The target was the ribonuclease VapC.

Target sequence: MIVLDTNVVSELMRKAPDPGVVQWVDAFDASDVFITAVTAAELMYGVSWLPEGRRKRDLFSKVGALLVEDFAEQILPFDGPAAVHYADIVASRELAGRPISMADAQTAAICRQWSAGVATRNAADFEGTGIQVVNPWGGT

Starting nanobody, numbered sequentially along the chain: EVQLVESGGGVVQPGGSLRLSCVASRIIVSSSFMAWYRQTPGNQRDWLATILTDGSTLYADSVKGRFTVSRDNAKNTVYLQMNSLRPEDTALYYCRDQTNDYWGQGTLVTVSS

Predicted structure:
Amino acid sequence: MIVLDTNVVSELMRKAPDPGVVQWVDAFDASDVFITAVTAAELMYGVSWLPEGRRKRDLFSKVGALLVEDFAEQILPFDGPAAVHYADIVASRELAGRPISMADAQTAAICRQWSAGVATRNAADFEGTGIQVVNPWGGT
Amino acid sequence: EVQLVESGGGVVQPGGSLRLSCVASRIIVSSSFMAWYRQTPGNQRDWLATILTDGSTLYADSVKGRFTVSRDNAKNTVYLQMNSLRPEDTALYYCRDQTNDYWGQGTLVTVSS
């Protein structure tokens, strides 16, 4: 089970995505690839900021298809069990002097609840959260 | 300091086989997503294979069925078995810890006809 962070999903939605990222994600069985409700919210928020017009409508349709079709039943919620993990993650990072954003802490909490790894461009953001982290970008 | 040291590269005829090794220090290979990449001059690194922490494996389409990634936890070593080698497989091959973002120095594979 692998959870795609928002930056991975955004890369896959680009006109010309990094081929290495695409191939890496596509090597998983589709049933093993998930996103979080945090990512769904971030994608829809990005659409909401666009001025009314064709670009907004096209992106809304594209994000909508992704959420309803590609990740049908594969959007993991931030729920009561995950909230327990969230509290531990935030407290541990604050005690270590390395505070974590609310969005990243919620993502890590969901991943911990499901024993999932997270694929992200920013692996350092998830250090010490108790989840497996992987960066699918190969660098240059 | 983490080190990934690749070895086993060399010159091989088309259709031949090589086994690459990646010996890790200061990390535990079974606790990371370990990967193999290759690079030709002037191009970005191409992802080839990943072995996950649970031992399951992923392959790029270009090498699927010919290359096998494996791991020996007792030796803290990751392997890439390369079979049915082709001239287009000629490249510098890198071991990578995809979890902690460490790279080896690379080992050269030349497939010459």
């Amino acid at each position: 089970m692998i959870v795609l962070d928002t930056n991975v999903v955004s890369e896959l939605m680009r006109k010309a995505p990094d081929p290495g990222v695409v191939q890496w994600v596509d090597a998983f069985d589709a049933s093993d690839v998930f996103i979080t409700a945090v990512t769904a919210a971030e994608l829809m928020y990005g659409v909401s900021w666009l001025p009314e017009g064709r670009r907004k409508r096209d992106l809304f349709s594209k994000v909508g298809a992704l959420l309803v079709e590609d990740f049908a039943e594969q959007i993991l919620p931030f729920d009561g069990p995950a909230a327990v993990h969230y509290a531990d993650i935030v407290a541990s990072r604050e005690l270590a002097g390395r505070p974590i954003s609310m969005a990243d802490a919620q993502t890590a909490a969901i991943c911990r609840q499901w024993s999932a790894g997270v694929a992200t461009r920013n692996a350092a953001d998830f250090e010490g959260t108790g989840i497996q982290v992987v960066n699918p970008w190969g660098g240059t | 300091e983490v080190q990934l040291v690749e070895s086993g590269g060399g010159v091989v005829q088309p259709g031949g086989s090589l086994r690459l090794s990646c010996v890790a220090s200061r990390i535990i290979v079974s606790s990371s997503f370990m990967a193999w990449y290759r690079q030709t001059p002037g191009n970005q690194r191409d992802w080839l294979a990943t072995i996950l922490t649970d031992g399951s494996t992923l392959y790029a389409d270009s090498v699927k069925g010919r290359f096998t990634v494996s791991r020996d936890n007792a030796k803290n070593t990751v392997y890439l078995q390369m079979n049915s080698l082709r001239p287009e497989d000629t490249a510098l091959y890198y071991c990578r810890d995809q979890t902690n973002d460490y790279w080896g120095q690379g080992t050269l594979v030349t497939v010459s006809s």

All structures and outcomes were computed rather than measured, with the effect of each swap inferred from a predicted interface.

Relative to the starting design, L52M in CDR2 made the predicted interaction with the target stronger. Both leucine and methionine rested against target Phe28, and binder Leu58 gained a contact with target Trp24. The longer, more flexible methionine may have let this hydrophobic cluster settle more closely. This candidate became the current lead.

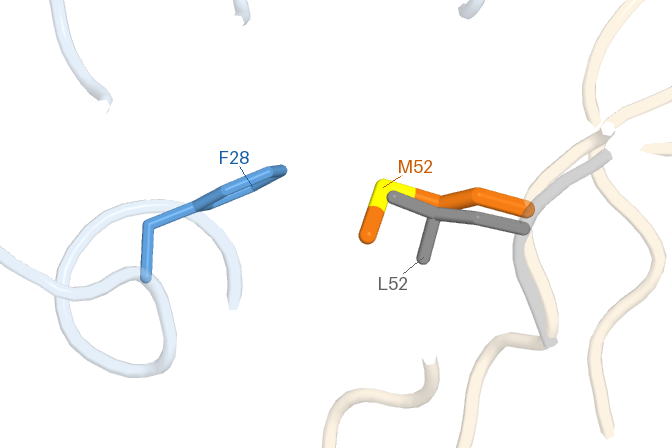
L52M beside target Phe28, with the old side chain in gray, the new one in orange and target residues in blue. Only one of the repeated predictions is pictured each time, with dashes for its possible hydrogen bonds; a bond that most other predictions lack is treated as absent in the text.

I28D+T99S rendered the binder more potent in modelled binding, and both swaps were kept. Binder position 28, in CDR1, had no lasting target contact as either residue. In CDR3, Ser99 retained threonine's hydrogen bond to the backbone of target Val133 but gave up its packing against that residue. These contacts did not explain the gain, and neither swap was tested alone.

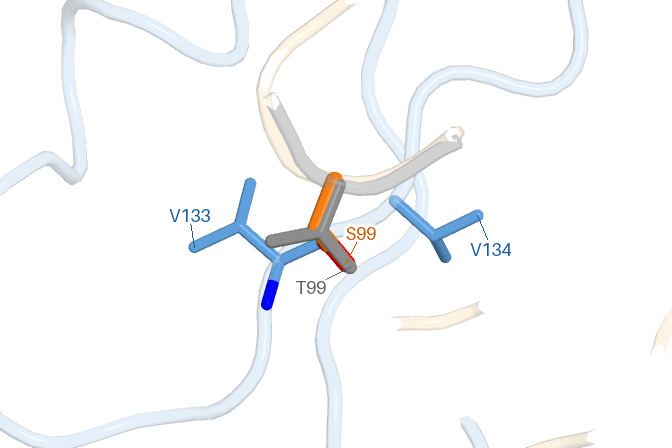
T99S with target Val133 and Val134.

When Y59W was made in the current lead, predicted recognition of the target deteriorated. Either aromatic residue at this CDR2 position only grazed target Ala27, so the larger ring found no new surface to cover. Binder Gln98 gained packing against target Asn135 and a hydrogen bond to its backbone, which left the decline unexplained. Tyr59 was retained.

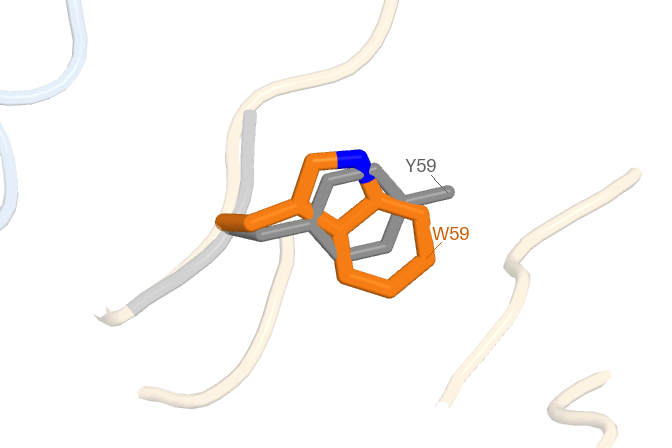
Y59W, with no target residue near enough to be drawn.

For F33I+Y59D, computed binding was far lower than for the current lead, and the pair was dropped. Phe33 in CDR1 had lain against target Trp24 and Val134, whereas isoleucine reached only Val134. Asp59, like tyrosine, merely brushed target Ala27. Losing the ring at position 33 was a plausible cause, although the new charge at 59 could also have contributed.

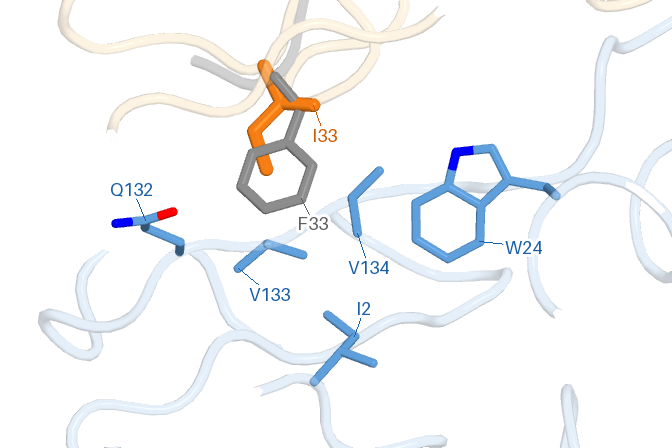
F33I among target Ile2, Trp24, Gln132, Val133 and Val134.

Compared with the current lead, F33Y+L58I+S99T strengthened the predicted interaction. Tyr33 kept phenylalanine's contact with target Val134 but not with Trp24, while Ile58 in CDR2 covered target Trp24, Ala27 and Phe28 as leucine had. Thr99 preserved the hydrogen bond to the target Val133 backbone and, with its extra methyl group, restored packing there. Binder Gln98 gained a hydrogen bond to the target Asn135 backbone, although this had also appeared in the two preceding, rejected candidates. No single swap could be credited, and all three entered the current lead.

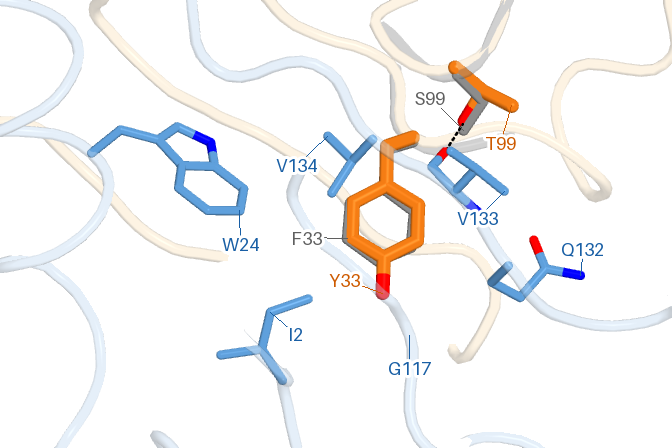
F33Y+S99T with target residues including Trp24, Val133 and Val134.

T99F left the binder far less potent in predicted binding and was discarded. The candidate could not be placed reliably on the target, so its contacts were unknown. Phenylalanine lacks the hydroxyl with which both threonine and serine could bond to the target Val133 backbone, and it may have been too bulky to sit so near the main chain.

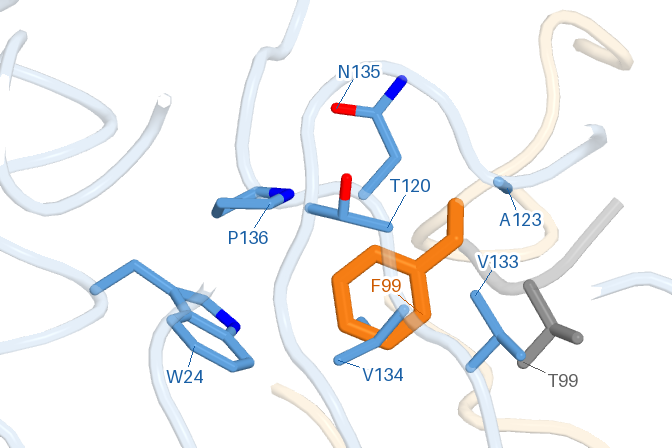
T99F laid onto the earlier design's pose, near target Ala123, Val133, Val134 and Asn135.

With T50L in CDR2, modelled recognition deteriorated sharply, and the current lead stood. Thr50 had formed a hydrogen bond with target Trp24. Leucine offered only nonpolar contact there, and binder Ile58 lost touch with the same tryptophan. Added hydrophobic bulk apparently could not replace a small polar partner.

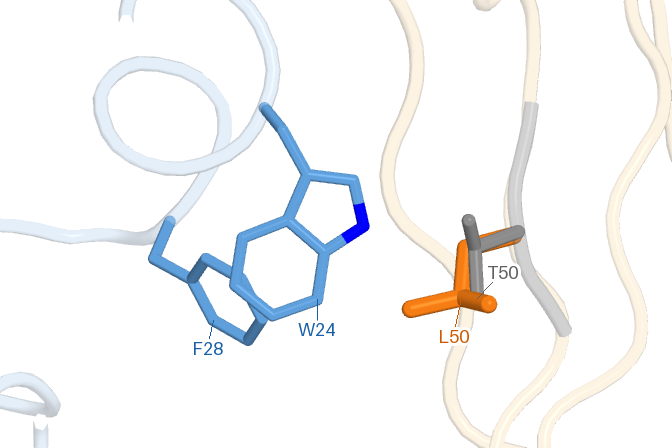
T50L with target Trp24 and Phe28.

For Y33F+M52L+I58L, expected binding was much lower, so these reversions to starting residues were not adopted. Phe33 regained target Trp24, Leu58 lost the contact that isoleucine had made with it, and Leu52 still met target Phe28. The result supported Tyr33, Met52 and Ile58 as a set without separating their contributions.

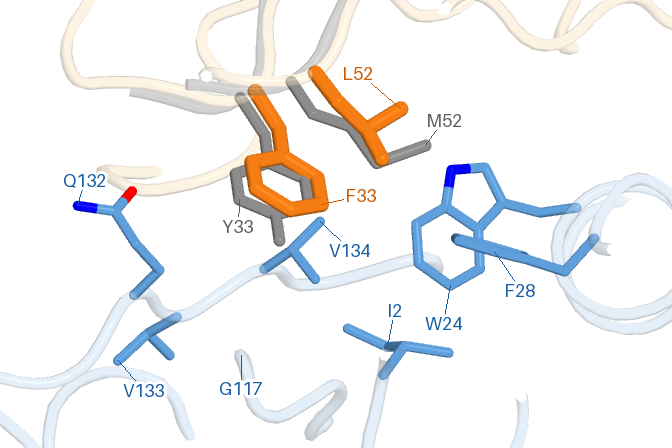
Y33F+M52L with target residues including Trp24, Phe28 and Val134.

Against the current lead, Y33I+R96S made the computed interaction far weaker and was rejected. Arg96 in CDR3 had hydrogen-bonded to the backbone of target Asn135 and Trp137, whereas the short serine made no stable contact. Ile33 still touched target Val134, but binder Met52 lost target Phe28 and binder Gln98 lost its side-chain bond to target Asn135, suggesting a wider loosening.

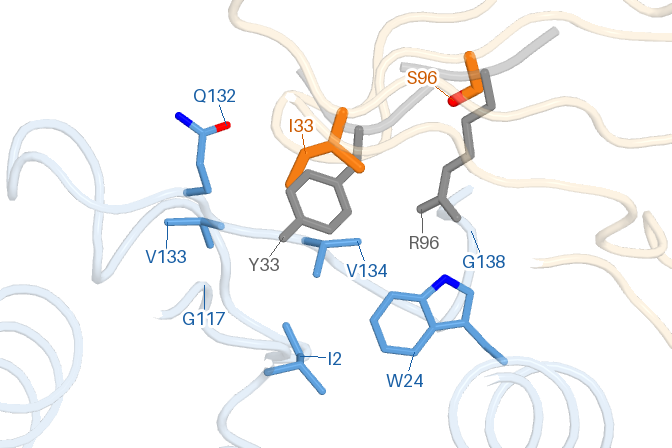
Y33I+R96S with target residues including Trp24, Val134 and Gly138.

S31V+Y33F+I58L rendered the binder much less potent in modelled binding and was not kept. Position 31 in CDR1 only skimmed target Gln132 as either residue, and Leu58 kept isoleucine's partners. Phe33 touched target Trp24 and Gln132 in addition to Val134. The contacts therefore did not account for the loss, though Y33F+I58L was again part of a large decline.

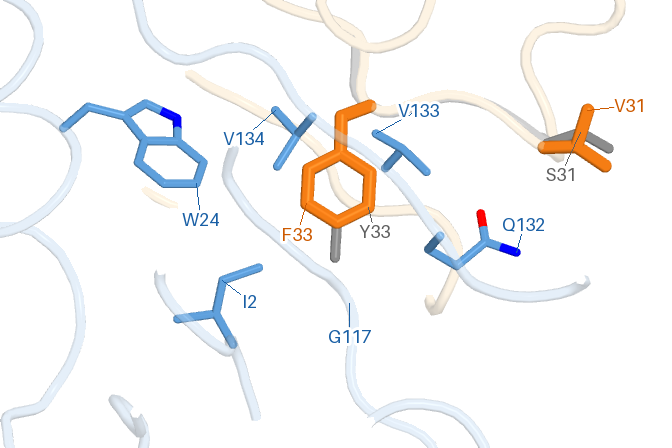
S31V+Y33F with target residues including Trp24, Gln132 and Val134.

When Y33E+I58F+D101N was made, predicted recognition deteriorated severely, and the candidate was dropped. No dependable complex emerged. Asp101 in CDR3 had made no persistent contact, so likelier causes were the charge beside target Val134 or the larger ring where Ile58 had fitted.

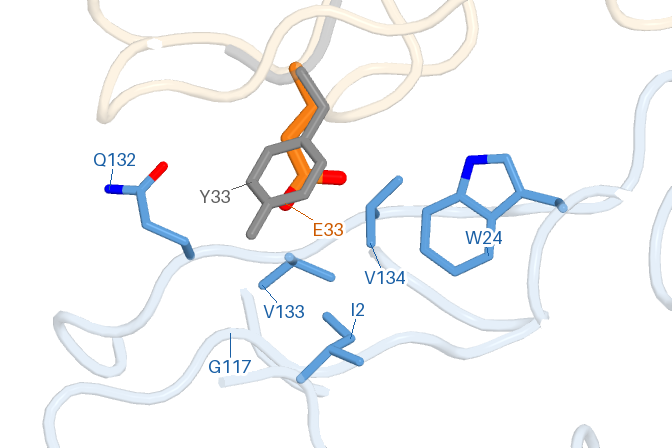
Y33E laid onto the earlier design's pose, near target Trp24, Gln132 and Val134.

For T50A, computed binding was far lower, and Thr50 stayed. Alanine lost the hydrogen bond to target Trp24, and binder Ile58 again lost that tryptophan, while binder Ala60 gained target Gln23. Both smaller and larger nonpolar replacements had now fared poorly, pointing to the threonine hydroxyl.

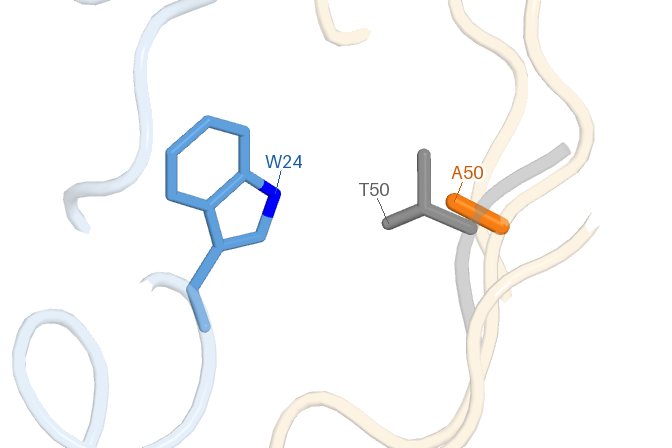
T50A beside target Trp24.

Relative to the current lead, T53L+R96I+Q98F greatly weakened the predicted interaction and was rejected. Its binding geometry was uncertain. Thr53 had rested on target Gln132, and the hydrophobic replacements for Arg96 and Gln98 could not reproduce their side-chain hydrogen bonds to the target backbone, a probable contributor.

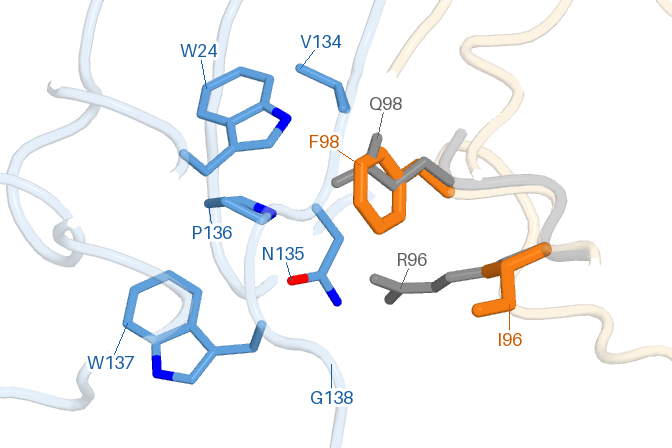
R96I+Q98F laid onto the earlier design's pose, near target Trp24, Asn135 and Trp137.

S31L+Y33V+R96L made the binder far less potent in expected binding and was discarded. Leu31 made no lasting contact, Val33 met target Gln132 and Val134, and Leu96 traded arginine's hydrogen bonds for packing against target Gly138. New hydrogen bonds from binder Thr53 and Trp103, and packing by binder Asp101, apparently did not compensate.

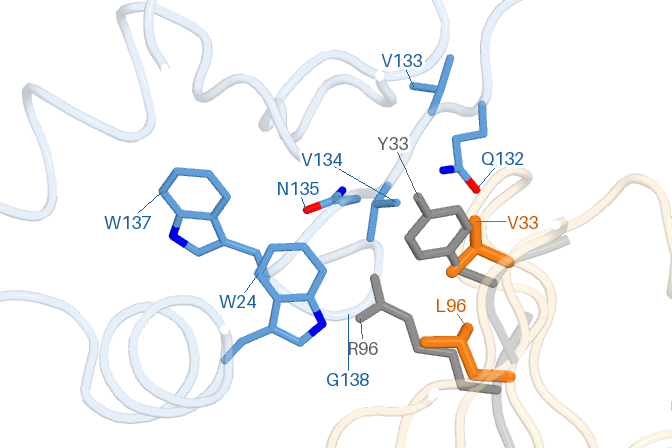
Y33V+R96L with target residues including Val134, Asn135, Trp137 and Gly138.

With Y33Q, modelled recognition deteriorated greatly, and Tyr33 was retained. Glutamine still touched target Val134, so no lost partner explained the result. This single swap suggested that a flexible polar chain could not substitute for the broad, rigid ring.

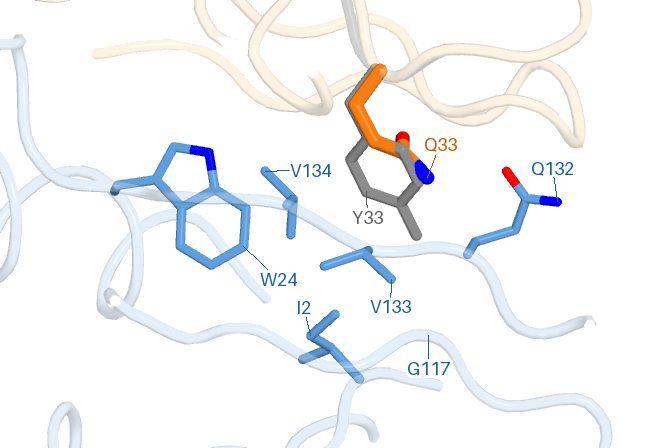
Y33Q with target residues including Trp24, Gln132 and Val134.

For T50N+I58W+T99V, predicted binding was much lower, and the current lead was unchanged. No trustworthy placement was obtained. Asparagine altered the hydrogen-bond partner of target Trp24, tryptophan may have crowded target Ala27 and Phe28, and valine removed the hydroxyl facing target Val133. Any of these could have contributed.

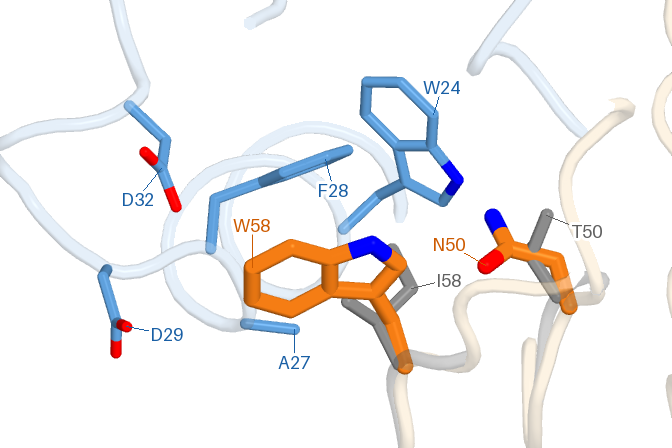
T50N+I58W laid onto the earlier design's pose, near target Trp24, Ala27 and Phe28.

The best design carried I28D+F33Y+L52M+L58I and was predicted to bind far better than the start.

Final sequence: EVQLVESGGGVVQPGGSLRLSCVASRIDVSSSYMAWYRQTPGNQRDWLATIMTDGSTIYADSVKGRFTVSRDNAKNTVYLQMNSLRPEDTALYYCRDQTNDYWGQGTLVTVSS

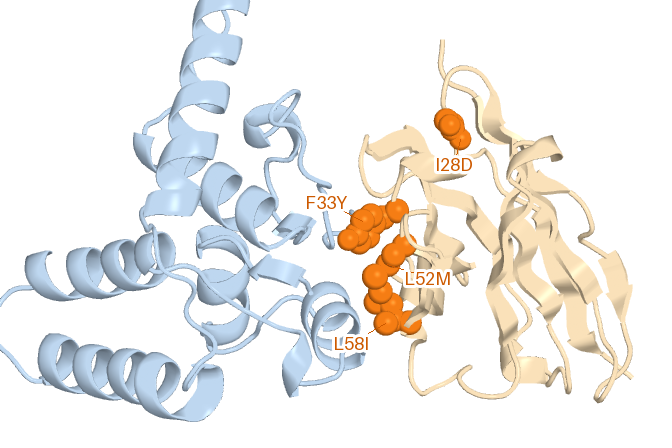
The final complex, with the target in pale blue, the binder in pale orange and side chains differing from the start as orange spheres.

Overall, the predictions favored hydrophobic cover for target Trp24, Ala27 and Phe28, supplied by binder Trp47, Met52 and Ile58, with a small hydroxyl-bearing Thr50 bonded to Trp24. Along the target's C-terminal loop, they favored hydrogen bonds to the backbone from binder Arg96, Gln98 and Thr99, and an aromatic residue at binder position 33, probably best as tyrosine, against target Val134. Binder Thr53, Tyr37 and Trp103 added packing along that loop. The predictions disfavored nonpolar replacements at binder position 50, a bulky ring at 99, tryptophan at 59, and every candidate that removed Arg96 or the ring at 33.